Mutations in a minibinder designed against a RES domain-containing protein

The target was a RES domain-containing protein from Cytophagia.

Target sequence: MKVFRLTKSKFASDLSGEGSKLYGGRWNHKGIPCLYLGSSRAMCVLEFSVHVKKEEIPDDLVFVEVILPKCEIFKLTKENLPEDWFSQKISMEIGSNILKENKYLVFQVPSAIIPDEFNYVLNPLHSDFSKVKIKSTVAYHLDERIKQ

Starting binder sequence: SEKRKKLKKLFKELAKAEDELDEQIKNNPKYKYPFVSYYGLEFPNFSVEDQKKLLIDYKNSKDSKIDEKLYEKMIKLYDEILKIYKELQ

Co-folded model of the target and the binder:
Amino acid sequence: MKVFRLTKSKFASDLSGEGSKLYGGRWNHKGIPCLYLGSSRAMCVLEFSVHVKKEEIPDDLVFVEVILPKCEIFKLTKENLPEDWFSQKISMEIGSNILKENKYLVFQVPSAIIPDEFNYVLNPLHSDFSKVKIKSTVAYHLDERIKQ
Amino acid sequence: SEKRKKLKKLFKELAKAEDELDEQIKNNPKYKYPFVSYYGLEFPNFSVEDQKKLLIDYKNSKDSKIDEKLYEKMIKLYDEILKIYKELQ
């Protein structure tokens, strides 16, 4: 299965999840490593664009295409999540419990921006993590019209 | 605006300083990556204030190996950016 990451070129080969471990994210508490991946490059750009101010946009962005092994994917959807899952406190707790159980290499989450579209949370501590491959790394310059 | 052009220039200078910092601390397991390094899809709301705080915490830690001139340069850059953000509010 193909999934995508938008990051700085110096971190393109780093799948350790140390950034999310240090700062936390929507689906993980600080101290729990994980890697956030998009279902498409467009989804990566959308997620990046809502969180980063125009002046803060790096000029060394790359898309990383990641290949996941055939595996069981635990799916969270807006239909099977609590109604208040938009609260980061709630989603952070749910995602952290899944990561700590370490049953799944990857779980699917709804986008908080477009809830019918999906992102993926990769667990670097899972035994199948060694089967994750980087297929390509490609330079990307954010189109100026996206952040006018 | 002039202020937004200055911000863009300051962020470019900050990115270069962060690359220098990464070289100085790349072998420190606790601070292997500065915050700027993780751009997950749920991009965390990590402010310039938060970044400055992280740098100060590192400087004051037992593990600090940051060059004093680099530290002072980065603090000055953070403070200039934060001043402009206050002016834009």

Nothing was measured at the bench; all structures and effects on binding were computed predictions.

The first mutant of the binder, Y33Q/F35E/Y39F, was predicted to be damaging. In the starting design, binder Y33 in helix 2 lay against target F11, D14 and E18 and hydrogen-bonded to D14. In the following loop, the backbone of F35 bonded to target Y23, and Y39 rested on target T7. The mutant could not be placed reliably on the target, so its contacts offered no explanation, and the starting design was retained.

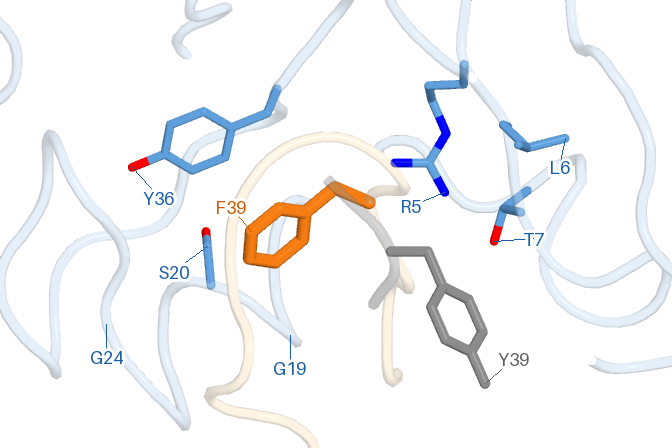
Binder Y39F, with the old side chain in gray, the new one in orange, and target residues including R5, T7 and G19 in blue. In every panel, a dashed line is a polar contact in that particular model; the text follows the consensus of the predictions, so the two can differ.

K8R/Y33K/Y38N was predicted to be tolerated, with no clear gain, and was not kept. Binder R8 in helix 1 reached target E55 but also approached the like charge of target K54. K33 gave up the tyrosine's contacts and only grazed target L22 and Y23, while N38 lost touch with target G19. The contacts did not show why these losses cost so little.

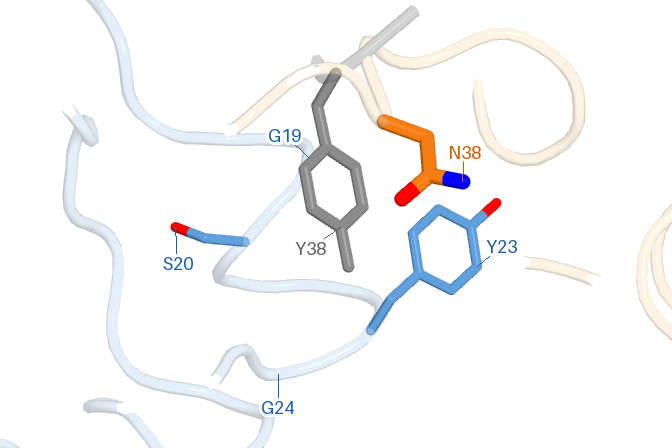
Binder Y38N beside target G19, S20, Y23 and G24.

R4Q/Y39R was predicted to be neutral, leaving the starting design in place. Binder Q4 still lay against target E55, but an uncharged amide could not preserve the arginine's salt bridge. Position 39 moved from target T7 to target F11, and binder E42 gained a salt bridge with target R5, so gains and losses may have cancelled.

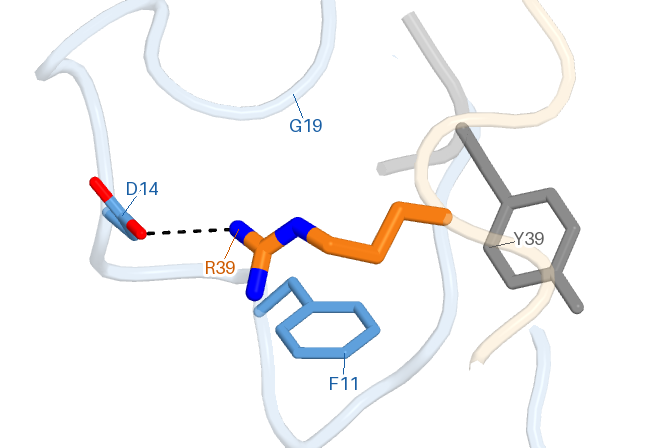
Binder Y39R with target F11, D14 and G19, the old binder overlaid on the new pose.

The single mutation S37G was predicted to be tolerated but brought no benefit and was set aside. The binder's serine had rested on target F11, whereas glycine, which has no side chain, only brushed target K8 and F11. The original contact probably contributed little.

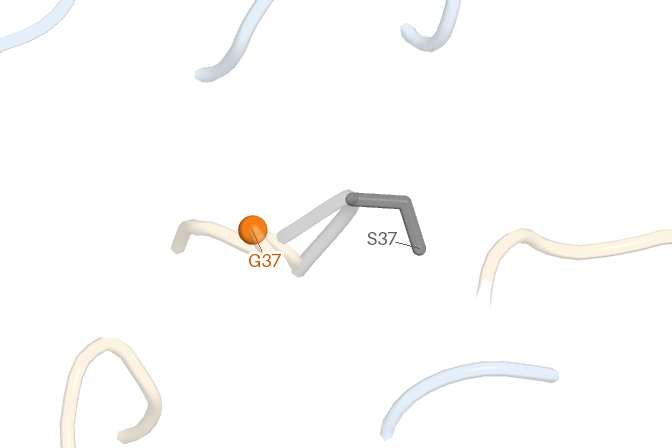
Binder S37G, the old binder overlaid on the new pose, with no target residue near enough to draw.

For Y39H/F46Y, the prediction was again neutral, and neither mutation was adopted. Binder H39 met target H51 instead of T7, and Y46 lay against target Y23 as the phenylalanine had, consistent with the similarity of their rings. The loop traded other contacts too, losing the bond from binder F35 to target Y23 and gaining one from binder N45 to target Q88.

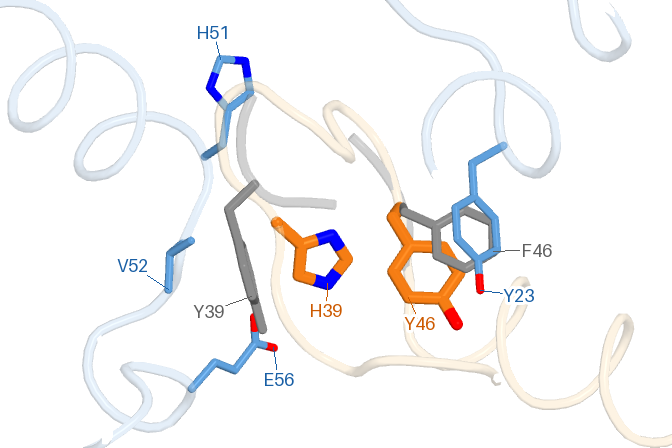
Binder Y39H/F46Y with target Y23, H51, V52 and E56, the old binder overlaid on the new pose.

L41Y was predicted to be tolerated, though it did not displace the starting design. Binder L41 had occupied a site formed by target Y36, L37, G38, C44, E47 and N119. Tyrosine stayed against target Y36 and E47 and hydrogen-bonded to the backbone of target Y36, L37 and G38. These polar interactions may have made up for the packing it lost.

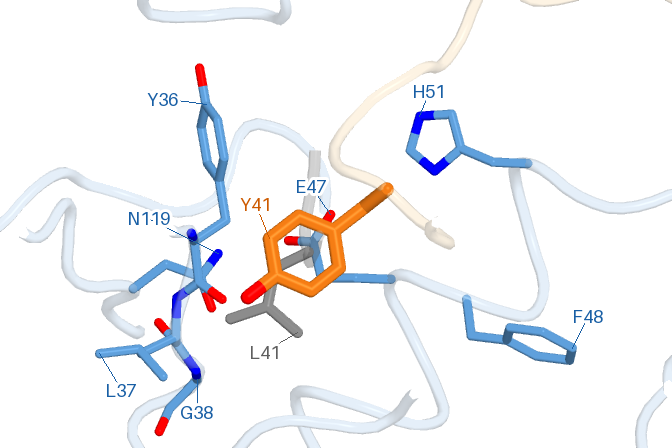
Binder L41Y among target residues including Y36, L37, G38 and E47.

Q24E/K32Y/F43V was predicted to be advantageous and became the best design so far. Binder position 24 had no persistent contact before or after. K32 had none either, but Y32 settled against target K10 and F11, where a ring could cover a lysine's aliphatic stem and an aromatic neighbor. Binder F43 had met target H51, while V43 only skimmed target G24. The binder shifted, gaining a bond from its K30 backbone to target Y23 and losing, among other contacts, the salt bridge from its D19 to target K10. Y32 was a plausible source of the gain, but no mutant isolated it.

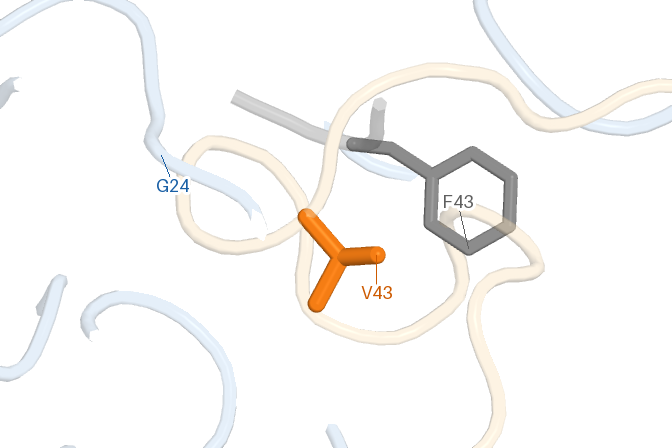
Binder F43V with target G24, the old binder overlaid on the new pose.

Made on this new background, Y32F/L41I was predicted to be severely damaging and was discarded. It removed the hydroxyl from the binder ring beside target K10 and F11, and moved the branch point of the side chain facing target Y36, E47 and N119. No reliable arrangement of the complex emerged, so the harm could not be assigned to either of these seemingly conservative changes.

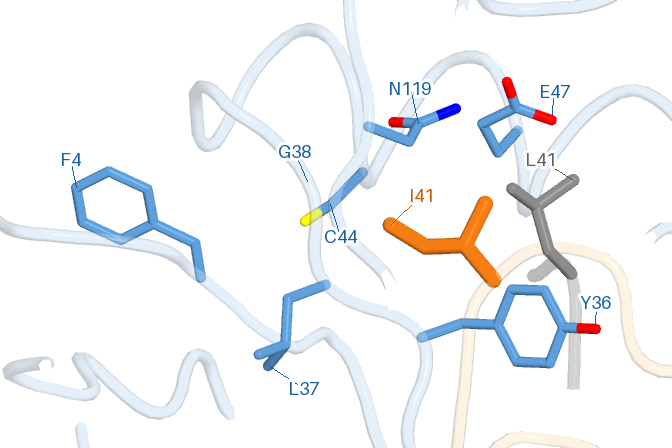
Binder L41I among target residues including Y36, C44, E47 and N119.

Y33F was predicted to be damaging and was not kept. In the best design so far, binder Y33 spanned target F11, D14, E18, G19 and L22, with a hydrogen bond to D14. Phenylalanine left this patch and scarcely reached target Y23, while binder Y32 lost target K10. The hydroxyl probably held the ring in place. Since Y33K had been tolerated in an earlier combination, its importance may have depended on the surrounding sequence.

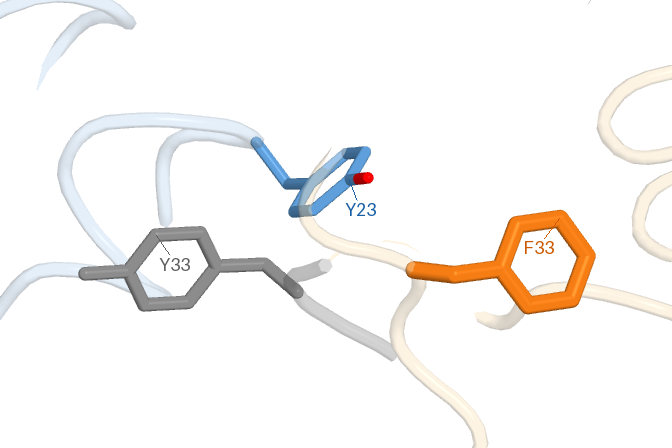
Binder Y33F with target Y23, the old binder overlaid on the new pose.

The mutant K8F/E42R/F46D was predicted to be highly damaging and was dropped. Binder F8 lay against target K54 and E55 but forfeited the lysine's salt bridge to target E144. R42 reached target H51, whereas the glutamate had no lasting contact in this background. D46 abandoned target Y23, and the binder moved. A carboxylate was probably a poor partner for that aromatic ring, although any of the mutations could have contributed.

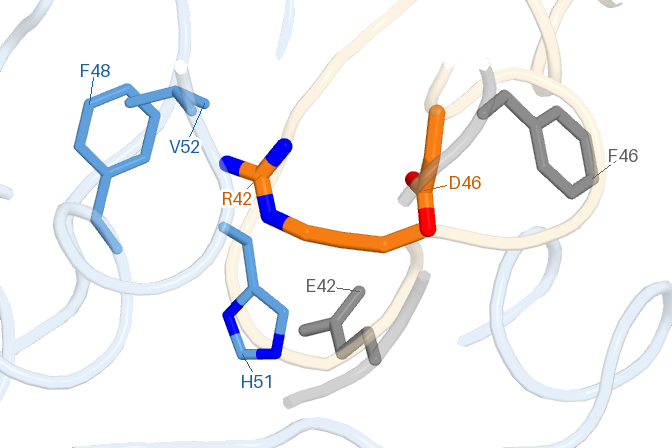
Binder E42R/F46D with target F48, H51 and V52, the old binder overlaid on the new pose.

With K30Y, the predicted effect was damaging, so the lysine stayed. Binder K30 in helix 2 had bonded to target Y23 through its backbone; tyrosine lost that bond and made only glancing contact with target L22. The binder shifted, and its K8 no longer packed against target E55. A side-chain change could evidently disturb a backbone interaction, perhaps by altering how the helix sat.

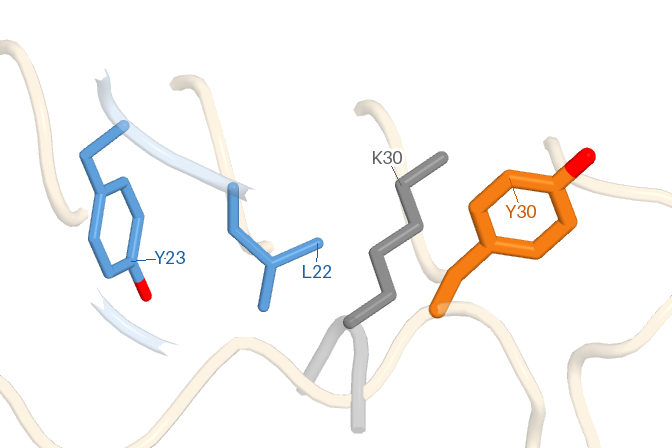
Binder K30Y beside target L22 and Y23.

Y85E, in helix 4, was predicted to be damaging and was not carried forward. The binder's tyrosine had lain along target K53 and hydrogen-bonded to target E56. Glutamate formed a salt bridge with that lysine but lost both original interactions. The charge pair apparently could not replace a ring and a hydrogen-bond donor suited to the neighboring acid.

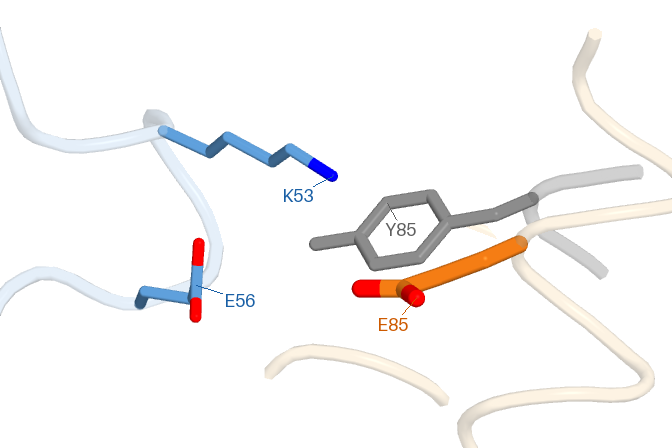
Binder Y85E beside target K53 and E56.

L41K was predicted to be damaging, and leucine was retained. Binder K41 left the site at target Y36, E47 and N119 and only brushed target G19, S20 and H51 as the binder shifted. Despite the acidic residue there, the cost of stripping water from a charged amine probably outweighed any attraction.

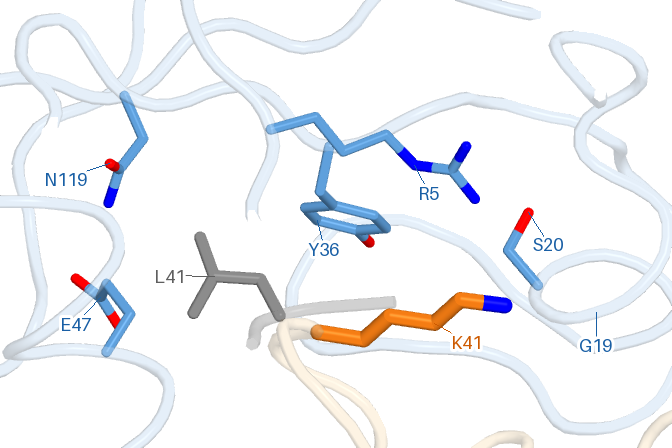
Binder L41K with target residues including G19, S20, Y36 and E47.

The pair F46L/Y85W was predicted to be damaging and went no further. Binder L46 still met target Y23, and W85 still met target K53, but the hydrogen bond to target E56 disappeared. The binder also moved and lost the bond from its K30 to target Y23. Together with Y85E, this suggested a role for the hydroxyl of Y85, although F46L may have shared the blame.

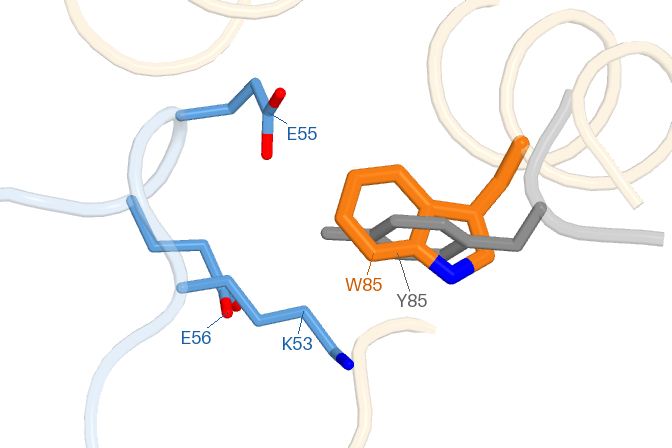
Binder Y85W beside target K53, E55 and E56.

K8P/F35H/Y39H was predicted to be damaging, leaving the best design so far unchanged. Binder P8 lost the lysine's contacts with target E55 and E144, and proline may also have distorted helix 1. Position 35 remained marginal to the interface, while H39 gained contact with target Y36. In the shifted complex, binder Y32 lost target K10 and binder Y33 lost target F11, so part of the harm may have been indirect.

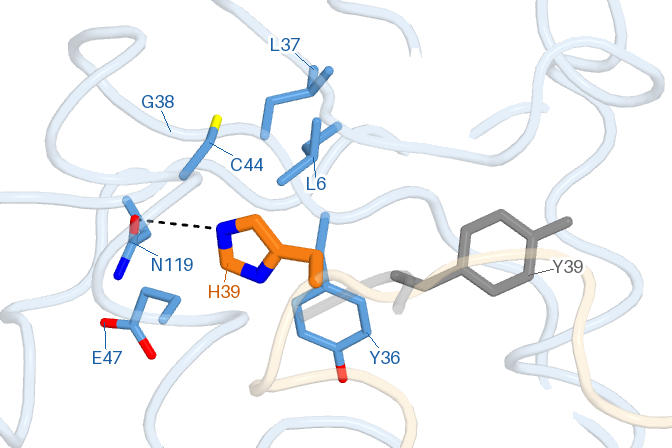
Binder Y39H among target residues including L6, Y36, E47 and N119.

For Y33F/F46L, the prediction was damaging, and the mutant was discarded. Binder L46 preserved the contact with target Y23, but F33 had no stable partner, and binder Y32 again lost target K10 as the complex rearranged. This resembled Y33F alone and supported the inference that the bond to target D14 helped to seat helix 2.

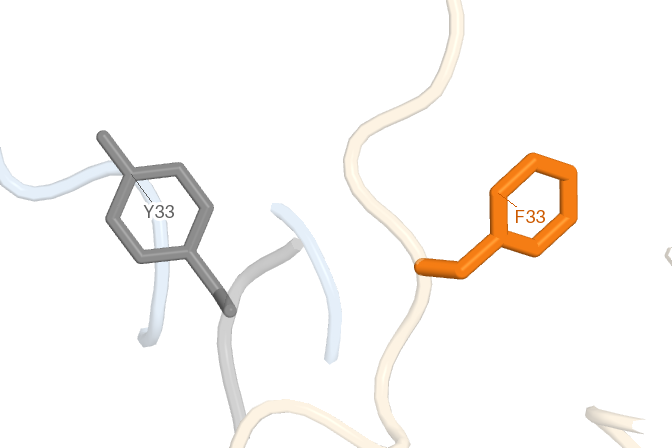
Binder Y33F, the old binder overlaid on the new pose, with no target residue near enough to draw.

P34A/E42D was predicted to be advantageous, and both mutations entered the best design so far. Binder P34 had touched target F11; A34 instead met target Y23, while binder V36 took up contact with target F11. The shorter D42 rested against target Y36, where glutamate had held no steady contact, and binder L41 gained target L37. Removing proline's constraint or shortening the acid may have let the loop fit more closely, but their effects were not separated.

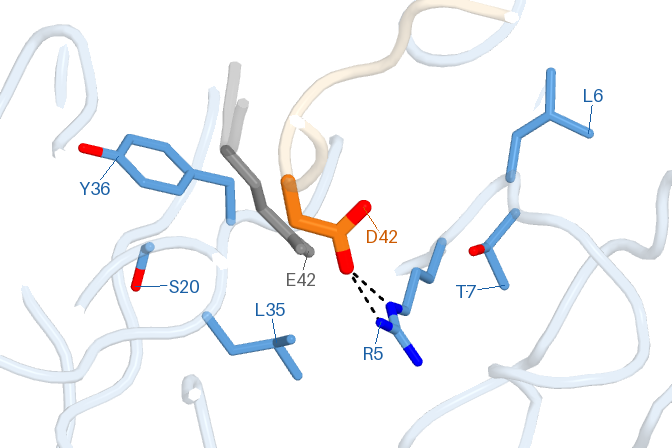
Binder E42D with target residues including R5, T7, S20 and Y36.

F46P was predicted to be advantageous and was carried forward. The binder's proline lay against target Y23, as phenylalanine had, and the bond from binder K30 to that tyrosine was lost. The contacts alone therefore did not explain the gain. Proline often stacks well on aromatic rings and restricts the backbone, so it may have steadied the loop while preserving the packing.

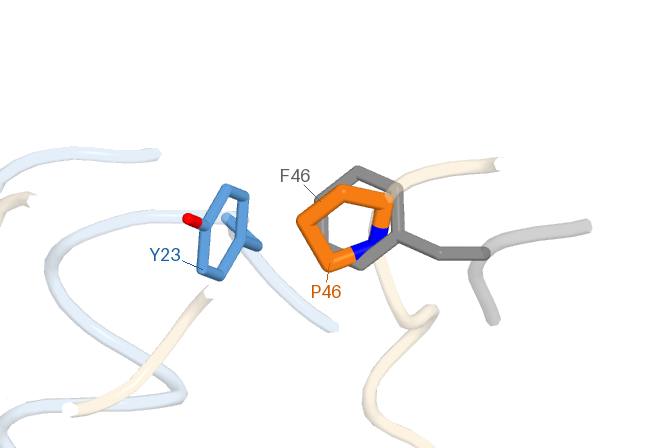
Binder F46P beside target Y23.

Y32F/L41R was predicted to be strongly damaging and was rejected. Binder F32 stayed against target K10 and F11 but lacked the backbone hydrogen bond that Y32 had by then formed with target K10. R41 hardly touched target Y36 and E47 and lost target N119. The result with L41K suggested that positive charge was unwelcome here, but Y32F was present in both severely damaging mutants involving position 41 and was never tested alone.

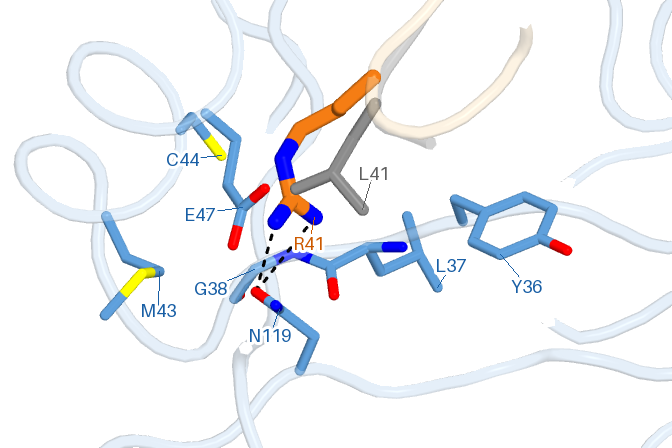
Binder L41R among target residues including Y36, C44, E47 and N119.

The best design overall carried Q24E/K32Y/P34A/E42D/F43V/F46P. It was predicted to be far better than the starting design, and its interface was modelled with confidence.

Final binder sequence: SEKRKKLKKLFKELAKAEDELDEEIKNNPKYYYAFVSYYGLDVPNPSVEDQKKLLIDYKNSKDSKIDEKLYEKMIKLYDEILKIYKELQ

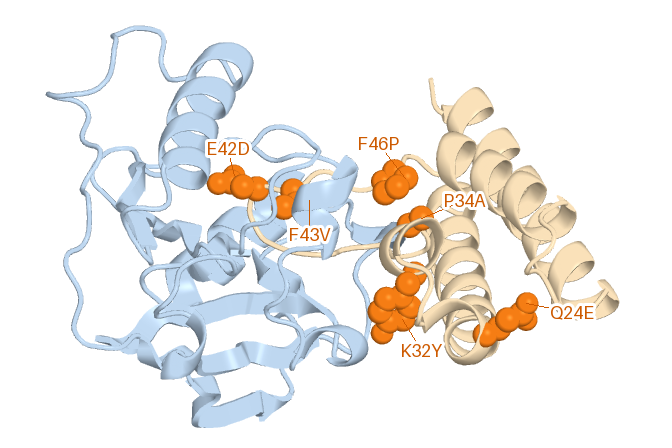
The whole final complex, with the target in pale blue, the binder in pale orange, and side chains that differ from the start as orange spheres.

Against this target, the predictions favored tyrosines that combined packing with hydrogen bonding. Binder Y32 covered target K10 and F11, binder Y33 lay across the patch from target F11 to L22 and bonded to D14, and binder Y85 joined target K53 and E56. Helix 1 added contacts from binder R4, L7, K8 and F11 around target E55, and a salt bridge from binder D22 to target K10, although none of these was tested alone.

In the binder's loop, the predictions favored leucine at position 41 against target Y36, E47 and N119, with tyrosine tolerated in the starting background, and proline at 46 against target Y23. Smaller side chains at 34, 42 and 43 were favored as parts of combinations, with binder D42 ending against target R26 and Y36 and binder V43 against target S20 and Y36. Binder positions 37 to 39 accepted substitutions early on, though all engaged the target in the final model.

The predictions disfavored phenylalanine at binder position 33, tyrosine at 30, positive charge at 41 and loss of the tyrosine at 85. Y32F, L41I, F46D and K8P warranted caution, having appeared only in damaging combinations. An added salt bridge was no assurance of better predicted binding: the one from binder D19 to target K10 returned in several damaging mutants, while the favored design did without it and kept its tyrosines and loop leucine seated.